Interviewer: A methionine sits between a tyrosine and a histidine on a loop at this binding site. The target is an antitoxin SocA-like Panacea domain-containing protein from the TACK group, possibly just one domain of it.

Its sequence is MVLTGRLALLSRFIGFLEDRLGYQFKVEEEFDKRFRLQKYVFFARFFGLDLGYDFNLYMHGPYSPELAKDYYELSRWKVRPEGADLPCNFKAEEYVRLLLNKDDEWLEAAATILDVWENNKSKPGFDLNKLIHHVSTIKPHIGEDKIKGVIKDLKNSNLLS

The starting minibinder, 63 residues long, is MKFSKKAIELIKELVFDISFNKNINLDEIVEDIKEILEAAGYEDEVDEEELKEAIKEIKRRMR

Predicted structure:
């Protein structure tokens, strides 16, 4: 079986996630694995790897229906992902440093924060306090202290500057 | 036409995600979910009008 284009890149990226983050590619079986893959792909563009998916802000943070189509297709083909040959401009070590050992709540919050920031940072008067308020309003189940902690992590990775 | 148990579970999951406080067009939601169901192997169960009705029912029950 031969994968080409975006599917081949996604397959290699999934292999990278398995090797470096301990991700398990079980998208047909487990919601958690679908959720995490969505977030992991969303984050990649901020580290120089654009897989070409468009994301919308949904209940569990940014989500791409096109990505879901592709990961189901990969899963049905029973292709084992391989973690080699990602583009050299991908800042893989910085990516892993931020994302390793993060739980689902952190991932949802961080992706939501990044999406809100990127869509609003150019508006007059938009600052970190408004970011915290906006995210708290959209995601009331995520406490303000958690949001502040996630913002600190993202700033330490140079993502909210 | 009736959806299998697994297809219904996936439809509910996707509706829950997409419908959270969004002004997304129902036709866009139906199209996205239809394409995901087809990719996931449920192509024989997907009728657009039946899917649209199922989505509306699920959204009503979520309120």
């Amino acid at each position: 079986m031969v994968l080409t284009g975006r599917l081949a890149l996604l397959s290699r990226f999934i292999g990278f996630l398995e090797d470096r983050l301990g991700y398990q590619f079980k998208v047909e079986e487990e919601f958690d694995k679908r959720f995490r893959l969505q977030k992991y792909v969303f984050f990649a563009r901020f580290f120089g790897l654009d897989l070409g998916y468009d994301f919308n802000l949904y209940m569990h943070g940014p989500y791409s229906p096109e990505l879901a189509k592709d990961y189901y297709e990969l899963s049905r083909w029973k292709v084992r992902p391989e973690g080699a040959d990602l583009p050299c401009n991908f800042k893989a070590e910085e990516y892993v440093r931020l994302l390793l050992n993060k739980d689902d709540e952190w991932l949802e919050a961080a992706a939501t924060i990044l999406d809100v920031w990127e869509n609003n940072k150019s508006k007059p008067g938009f600052d970190l306090n408004k970011l915290i308020h906006h995210v708290s309003t959209i995601k009331p189940h995520i406490g303000e202290d958690k949001i502040k902690g996630v913002i600190k992590d993202l700033k330490n990775s140079n993502l909210l500057s | 036409m009736k959806f299998s148990k697994k297809a219904i579970e996936l439809i509910k999951e996707l509706v829950f995600d997409i419908s959270f406080n969004k002004n997304i067009n129902l036709d866009e939601i139906v199209e996205d979910i239809k394409e995901i169901l087809e990719a996931a192997g449920y192509e024989d169960e997907v009728d657009e009008e039946e899917l649209k009705e199922a989505i509306k029912e699920i959204k009503r029950r979520m309120r």

How do they meet?

Designer: The binder's first helix lies against that target loop, Y58, M59 and H60, and reaches the target's F31 and R34. Its second helix runs along a target helix bearing P65, A68, K69, Y72 and R76. Every structure here, and every gain, loss or tie, is a computed estimate rather than a measurement.

Interviewer: The first round changes the binder's A40→V. What does the alanine touch?

Designer: It rests against the target's Y72, from the second helix. With valine, the design is expected to be a weaker binder, and no reliable pose emerges. A branched side chain may be too bulky so close to the ring.

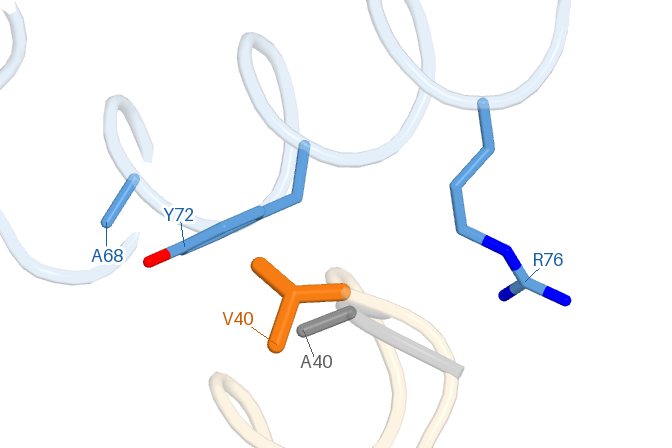
A40→V laid onto the earlier pose near A68, Y72 and R76, with the old side chain gray, the new one orange and target residues blue. In every panel, a dashed line is a polar contact in that particular model; the text counts only contacts that most of the models share.

Interviewer: And A40→G, at the same contact with Y72?

Designer: A much weaker binder is expected, again without a trustworthy pose. Glycine removes the methyl group and tends to destabilize helices. I infer that this spot suits a side chain that is small but still present.

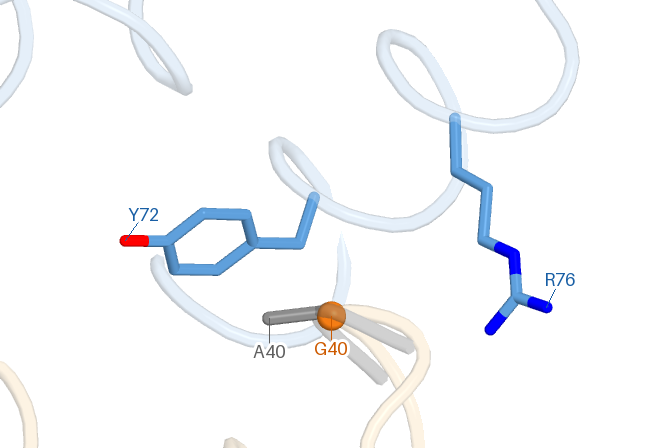
A40→G beside the target's Y72 and R76.

Interviewer: What about K22→F with I36→W?

Designer: The binder's K22 is in a loop with no steady target contact, while I36, on the second helix, sits against the target's P65, A68 and Y72. The pair is expected to make a far weaker binder. Its placement is uncertain. Tryptophan could overcrowd the space isoleucine fills, though the phenylalanine may share the blame. The starting design remains the current lead.

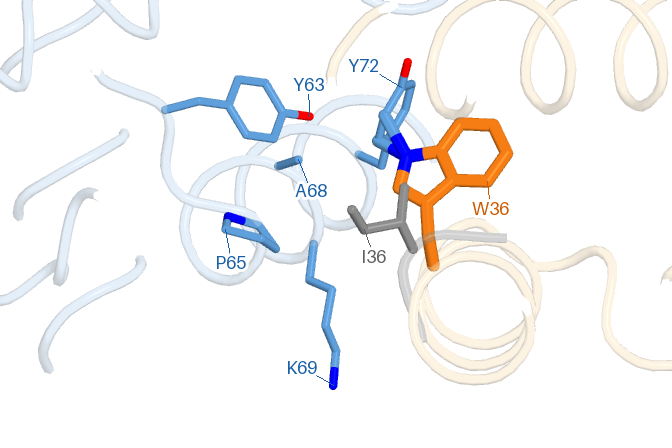
I36→W among the target's Y63, P65, A68, K69 and Y72.

Interviewer: Next is F20→S, on the first helix.

Designer: The phenylalanine lies against the target's Y58, M59 and I138. Serine is expected to give a stronger binder, and this becomes the current lead. It still touches M59 and adds a hydrogen bond to that residue's backbone. The binder's D17 loses its backbone bond with M59 and its packing on H60, but D17 and I18 now reach the target's Y63, and I18 also meets P65. A small polar group probably suits the loop's exposed backbone and lets the helix settle differently.

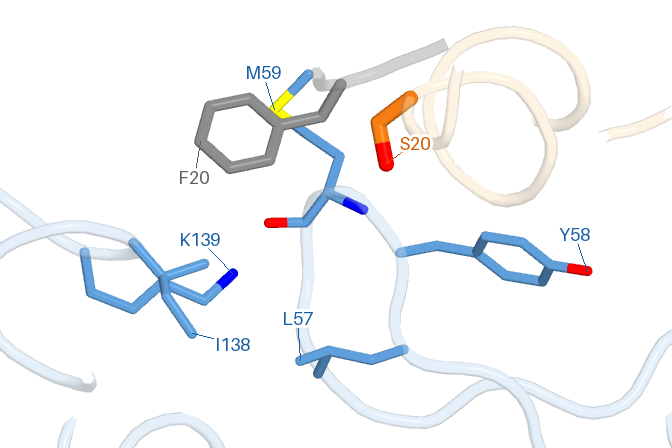
F20→S near the target's L57, Y58, M59 and I138.

Interviewer: Staying on that helix, how do D17→E and I18→L fare together?

Designer: In the current lead, D17 touches the target's Y63, and I18 touches Y58, Y63 and P65. This version is expected to be a much stronger binder, so both changes carry forward. E17 lies along Y58, M59, H60 and Y63, hydrogen bonding to H60 and to the backbone of both M59 and H60. L18 keeps Y58 and Y63 but leaves P65. Glutamate's extra carbon plausibly brings its carboxylate within reach of the loop, although this round cannot divide the credit.

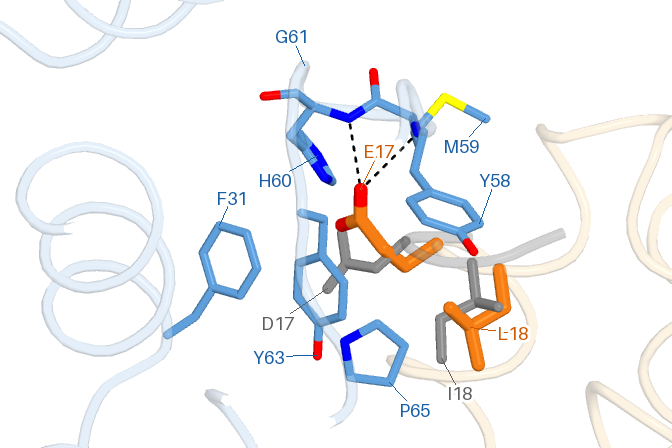
D17→E and I18→L with the target's Y58, M59, H60, Y63 and P65.

Interviewer: What does A39→G do on the second helix?

Designer: That alanine leans on the target's K69. The variant is expected to bind about as well as the current lead, which stays. The glycine's backbone hydrogen bonds to the target's R76, while the binder's E43 loses its salt bridge to that arginine. These may offset each other.

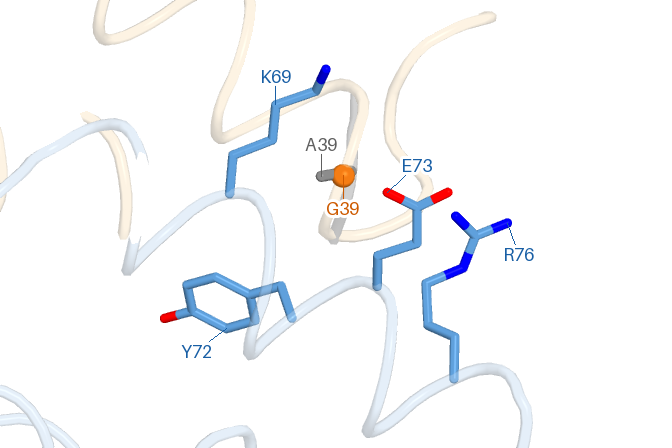
A39→G near the target's K69, Y72, E73 and R76.

Interviewer: Then come D32→F and E35→A, also on the second helix.

Designer: D32 sits against the target's P65, and E35 only grazes K69. Together the changes are expected to yield a stronger binder, and it takes over as the current lead. The partners stay the same: F32 meets P65, and A35 hardly reaches K69. An aromatic ring likely suits proline's nonpolar surface better than a carboxylate does, and alanine favors a helix, so either could contribute.

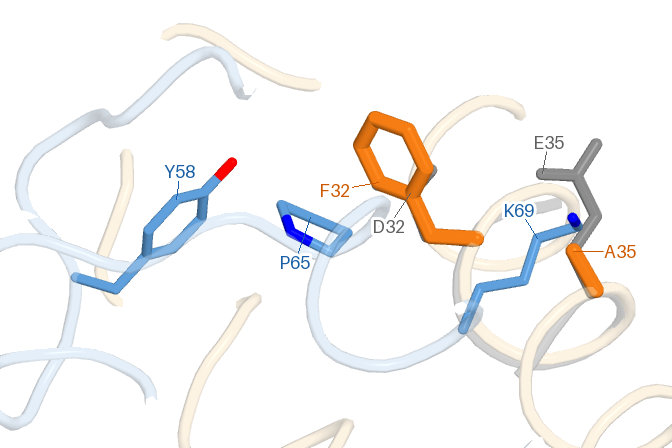
D32→F and E35→A near the target's Y58, P65 and K69.

Interviewer: How about F16→Q with I58→V?

Designer: F16, on the first helix, covers the target's M59 and H60. The binder's I58 is on the third helix, with no lasting target contact. Here we expect a weaker binder. Glutamine keeps M59 but loses H60, and although the binder's A35 now packs against K69, that seems not to compensate. I suspect the missing ring, but the valine could matter too.

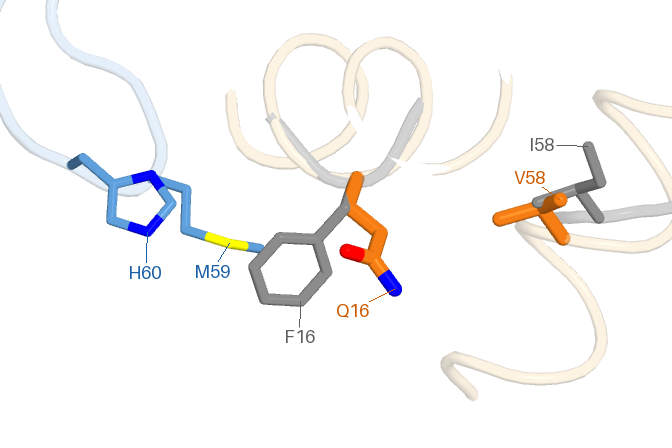
The F16→Q and I58→V variant, shown at the target's M59 and H60.

Interviewer: Suppose that contact with M59 and H60 gets F16→Y instead.

Designer: Expected binding is essentially unchanged, and the current lead keeps phenylalanine. Tyrosine touches both target residues, which suggests that the ring does the work and the hydroxyl adds little.

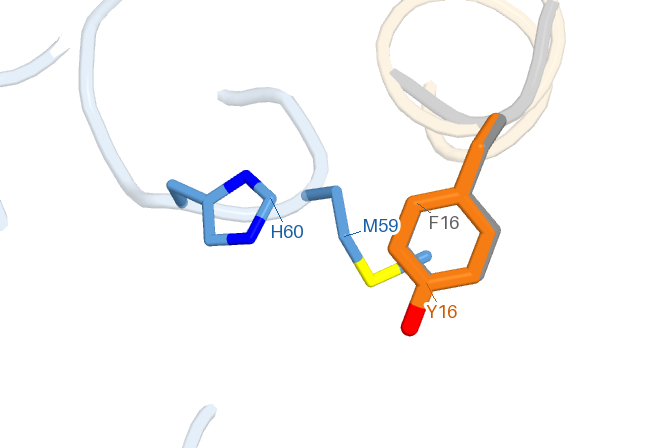
F16→Y against the target's M59 and H60.

Interviewer: The next round pairs I8→M and Y42→H.

Designer: I8 is in the binder's first helix and Y42 in a loop, neither in steady contact with the target. The result is expected to be neither a stronger nor a weaker binder. The replacements also stay clear of the target, which probably explains the tie. The binder's A39 gains a backbone hydrogen bond to R76, to no evident benefit.

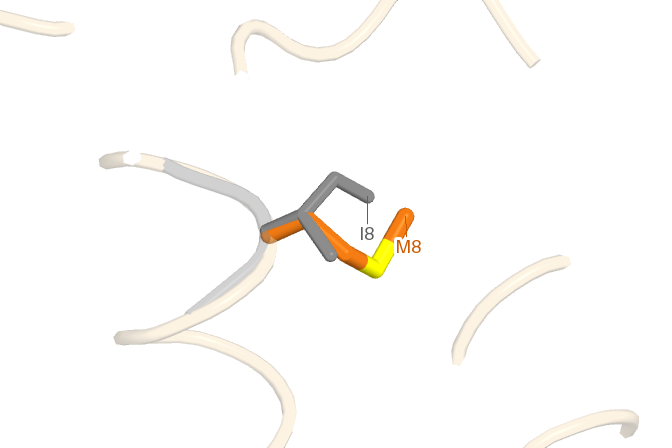
I8→M, with no target residue close enough to draw.

Interviewer: And F16→Q alongside D47→N?

Designer: F16 has its contacts with the target's M59 and H60, while the binder's loop residue D47 has no consistent partner. Against the current lead, a weaker binder is expected. Q16 again loses H60, N47 stays off the target, and the binder's A39 picks up the target's E73. The same loss with a different companion change strengthens the case for a ring at 16.

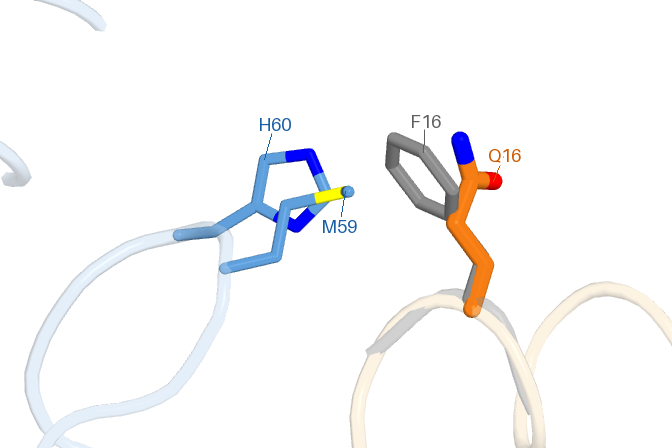
F16→Q beside the target's M59 and H60.

Interviewer: What happens with L10→I plus A39→G?

Designer: L10 reaches from the first helix to the target's Y72, and A39 touches K69. Predicted binding stays level, so neither change is kept. I10 retains Y72, and G39 hydrogen bonds through its backbone to the target's R76 and the backbone of E73. Elsewhere, the binder's K6 bonds to the target's E28 backbone and A35 meets K69, but the binder's E38 and E43 both lose R76. It looks like an even trade.

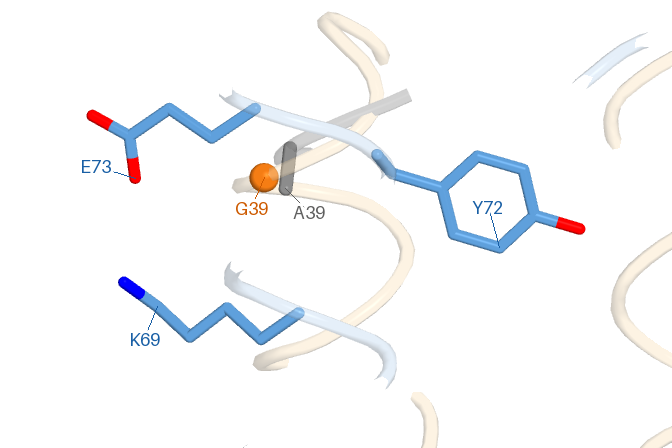
A39→G with the target's K69, Y72 and E73.

Interviewer: Now L18→V with N21→P.

Designer: L18 touches the target's Y58 and Y63. N21, in the loop after the first helix, touches Y58 and hydrogen bonds to the target's L57 backbone. This design is expected to be a comparable binder, leaving the current lead in place. V18 keeps only Y58, and proline trades the hydrogen bond for packing against L57, Y58 and I138. The binder's K22 engages the target's N56, E17 lets go of M59, and S20 now bonds to M59 backbone to backbone. The target loop apparently accepts more than one arrangement.

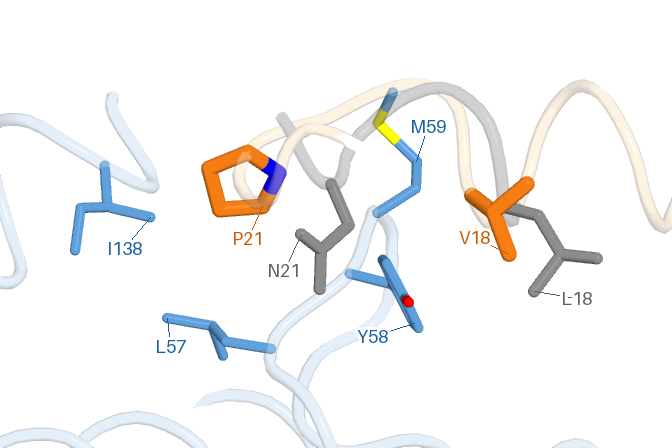
N21→P and L18→V near the target's L57, Y58, M59 and I138, with the old binder laid onto the new pose.

Interviewer: Where do A40→E and E43→Q take it?

Designer: A40 rests on the target's Y72, and E43, in the following loop, forms a salt bridge with R76. The expectation is a far weaker binder, with no dependable pose. A long, charged residue probably fits poorly where even valine is unfavorable. Losing the salt bridge may add to that, though round six loses it without a net cost.

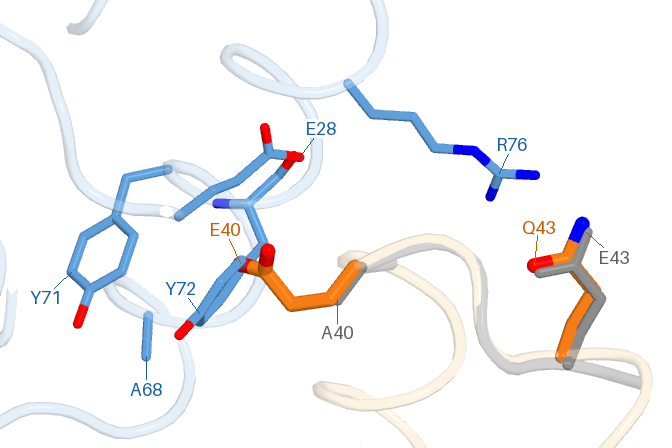
A40→E and E43→Q laid onto the earlier pose near the target's A68, Y71, Y72 and R76.

Interviewer: What about L10→I by itself?

Designer: Leucine touches the target's Y72, and the swap brings no real difference in expected binding. Isoleucine keeps that contact, though the binder's I24 slips off Y58. Either nonpolar shape seems adequate, and leucine stays.

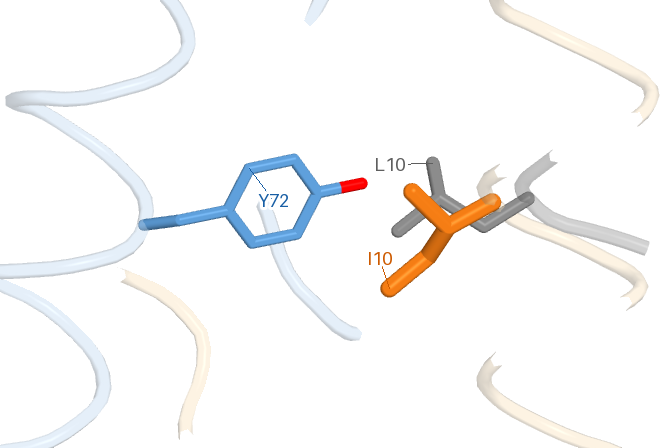
L10→I next to the target's Y72.

Interviewer: Take E13→V with E38→D.

Designer: E13, on the first helix, lies against the target's F31 and forms a salt bridge with R34. E38, on the second, hydrogen bonds through its backbone to R76. A much weaker binder is expected from this pair, and it cannot be placed with confidence. Valine cannot pair with arginine, whereas aspartate keeps both charge and backbone, so I suspect position 13 more, without proof.

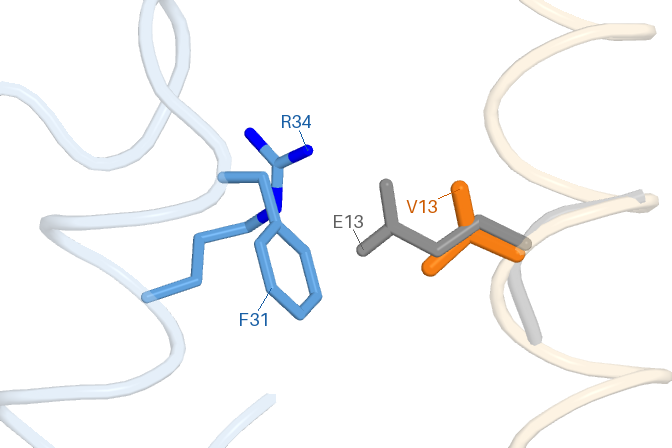
E13→V laid onto the earlier pose beside the target's F31 and R34.

Interviewer: And E13→I with E17→M?

Designer: E13 holds the target's F31 and R34, while E17 runs along Y58, M59, H60 and Y63, hydrogen bonding to the loop. This too is expected to be a far weaker binder. There is no credible pose to inspect, but nonpolar side chains cannot replace a carboxylate's salt bridge or hydrogen bonds. Either loss, or both, could be responsible.

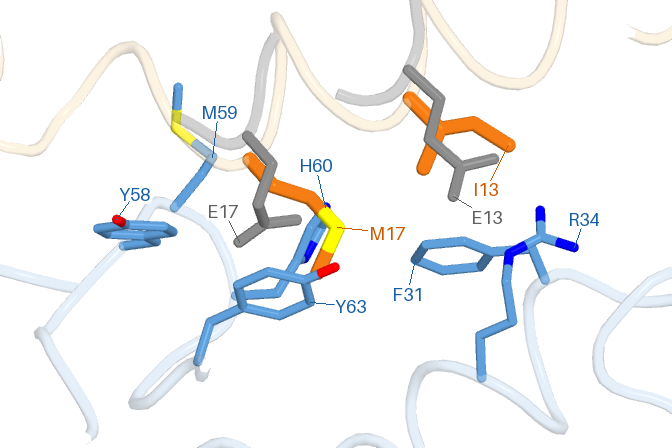
E17→M and E13→I with the target's F31, R34, Y58, M59, H60 and Y63.

Interviewer: How does the binder's I58→V do alone?

Designer: The third-helix isoleucine has no steady hold on the target. The variant is expected to match the current lead and is not adopted. Valine makes no steady contact either, so the decline in round eight most likely comes from F16→Q.

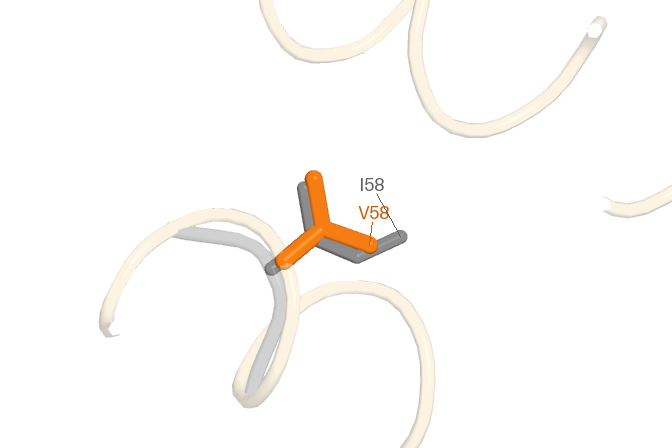
I58→V, with no target residue near enough to show.

Interviewer: Which design comes out best overall?

Designer: The one from round seven, carrying D17→E, I18→L, F20→S, D32→F and E35→A. It has a confidently modelled interface and is expected to be a far stronger binder than the start.

Its sequence is MKFSKKAIELIKELVFELSSNKNINLDEIVEFIKAILEAAGYEDEVDEEELKEAIKEIKRRMR

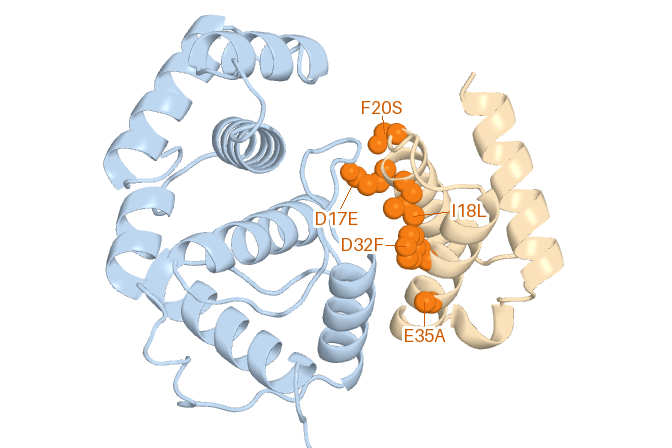
The final complex, with the target pale blue, the binder pale orange and the side chains that differ from the start as orange spheres.

Interviewer: So what does this target want from a binder?

Designer: At the target's Y58–H60 loop, the predictions favor an aromatic ring at binder position 16, glutamate at 17, a nonpolar residue at 18 and a small, polar serine at 20. They also favor keeping glutamate at 13, facing R34, although 13 and 17 are only ever changed alongside another position.

Along the target's helix, they favor phenylalanine at 32 over P65, paired with alanine at 35, plus isoleucine at 36 and alanine at 40 against Y72. Position 10 takes leucine or isoleucine, and 39 takes alanine or glycine. They argue against glutamine at 16, nonpolar replacements for the glutamates at 13 and 17, probably tryptophan at 36, and either enlarging or removing the small side chain at 40.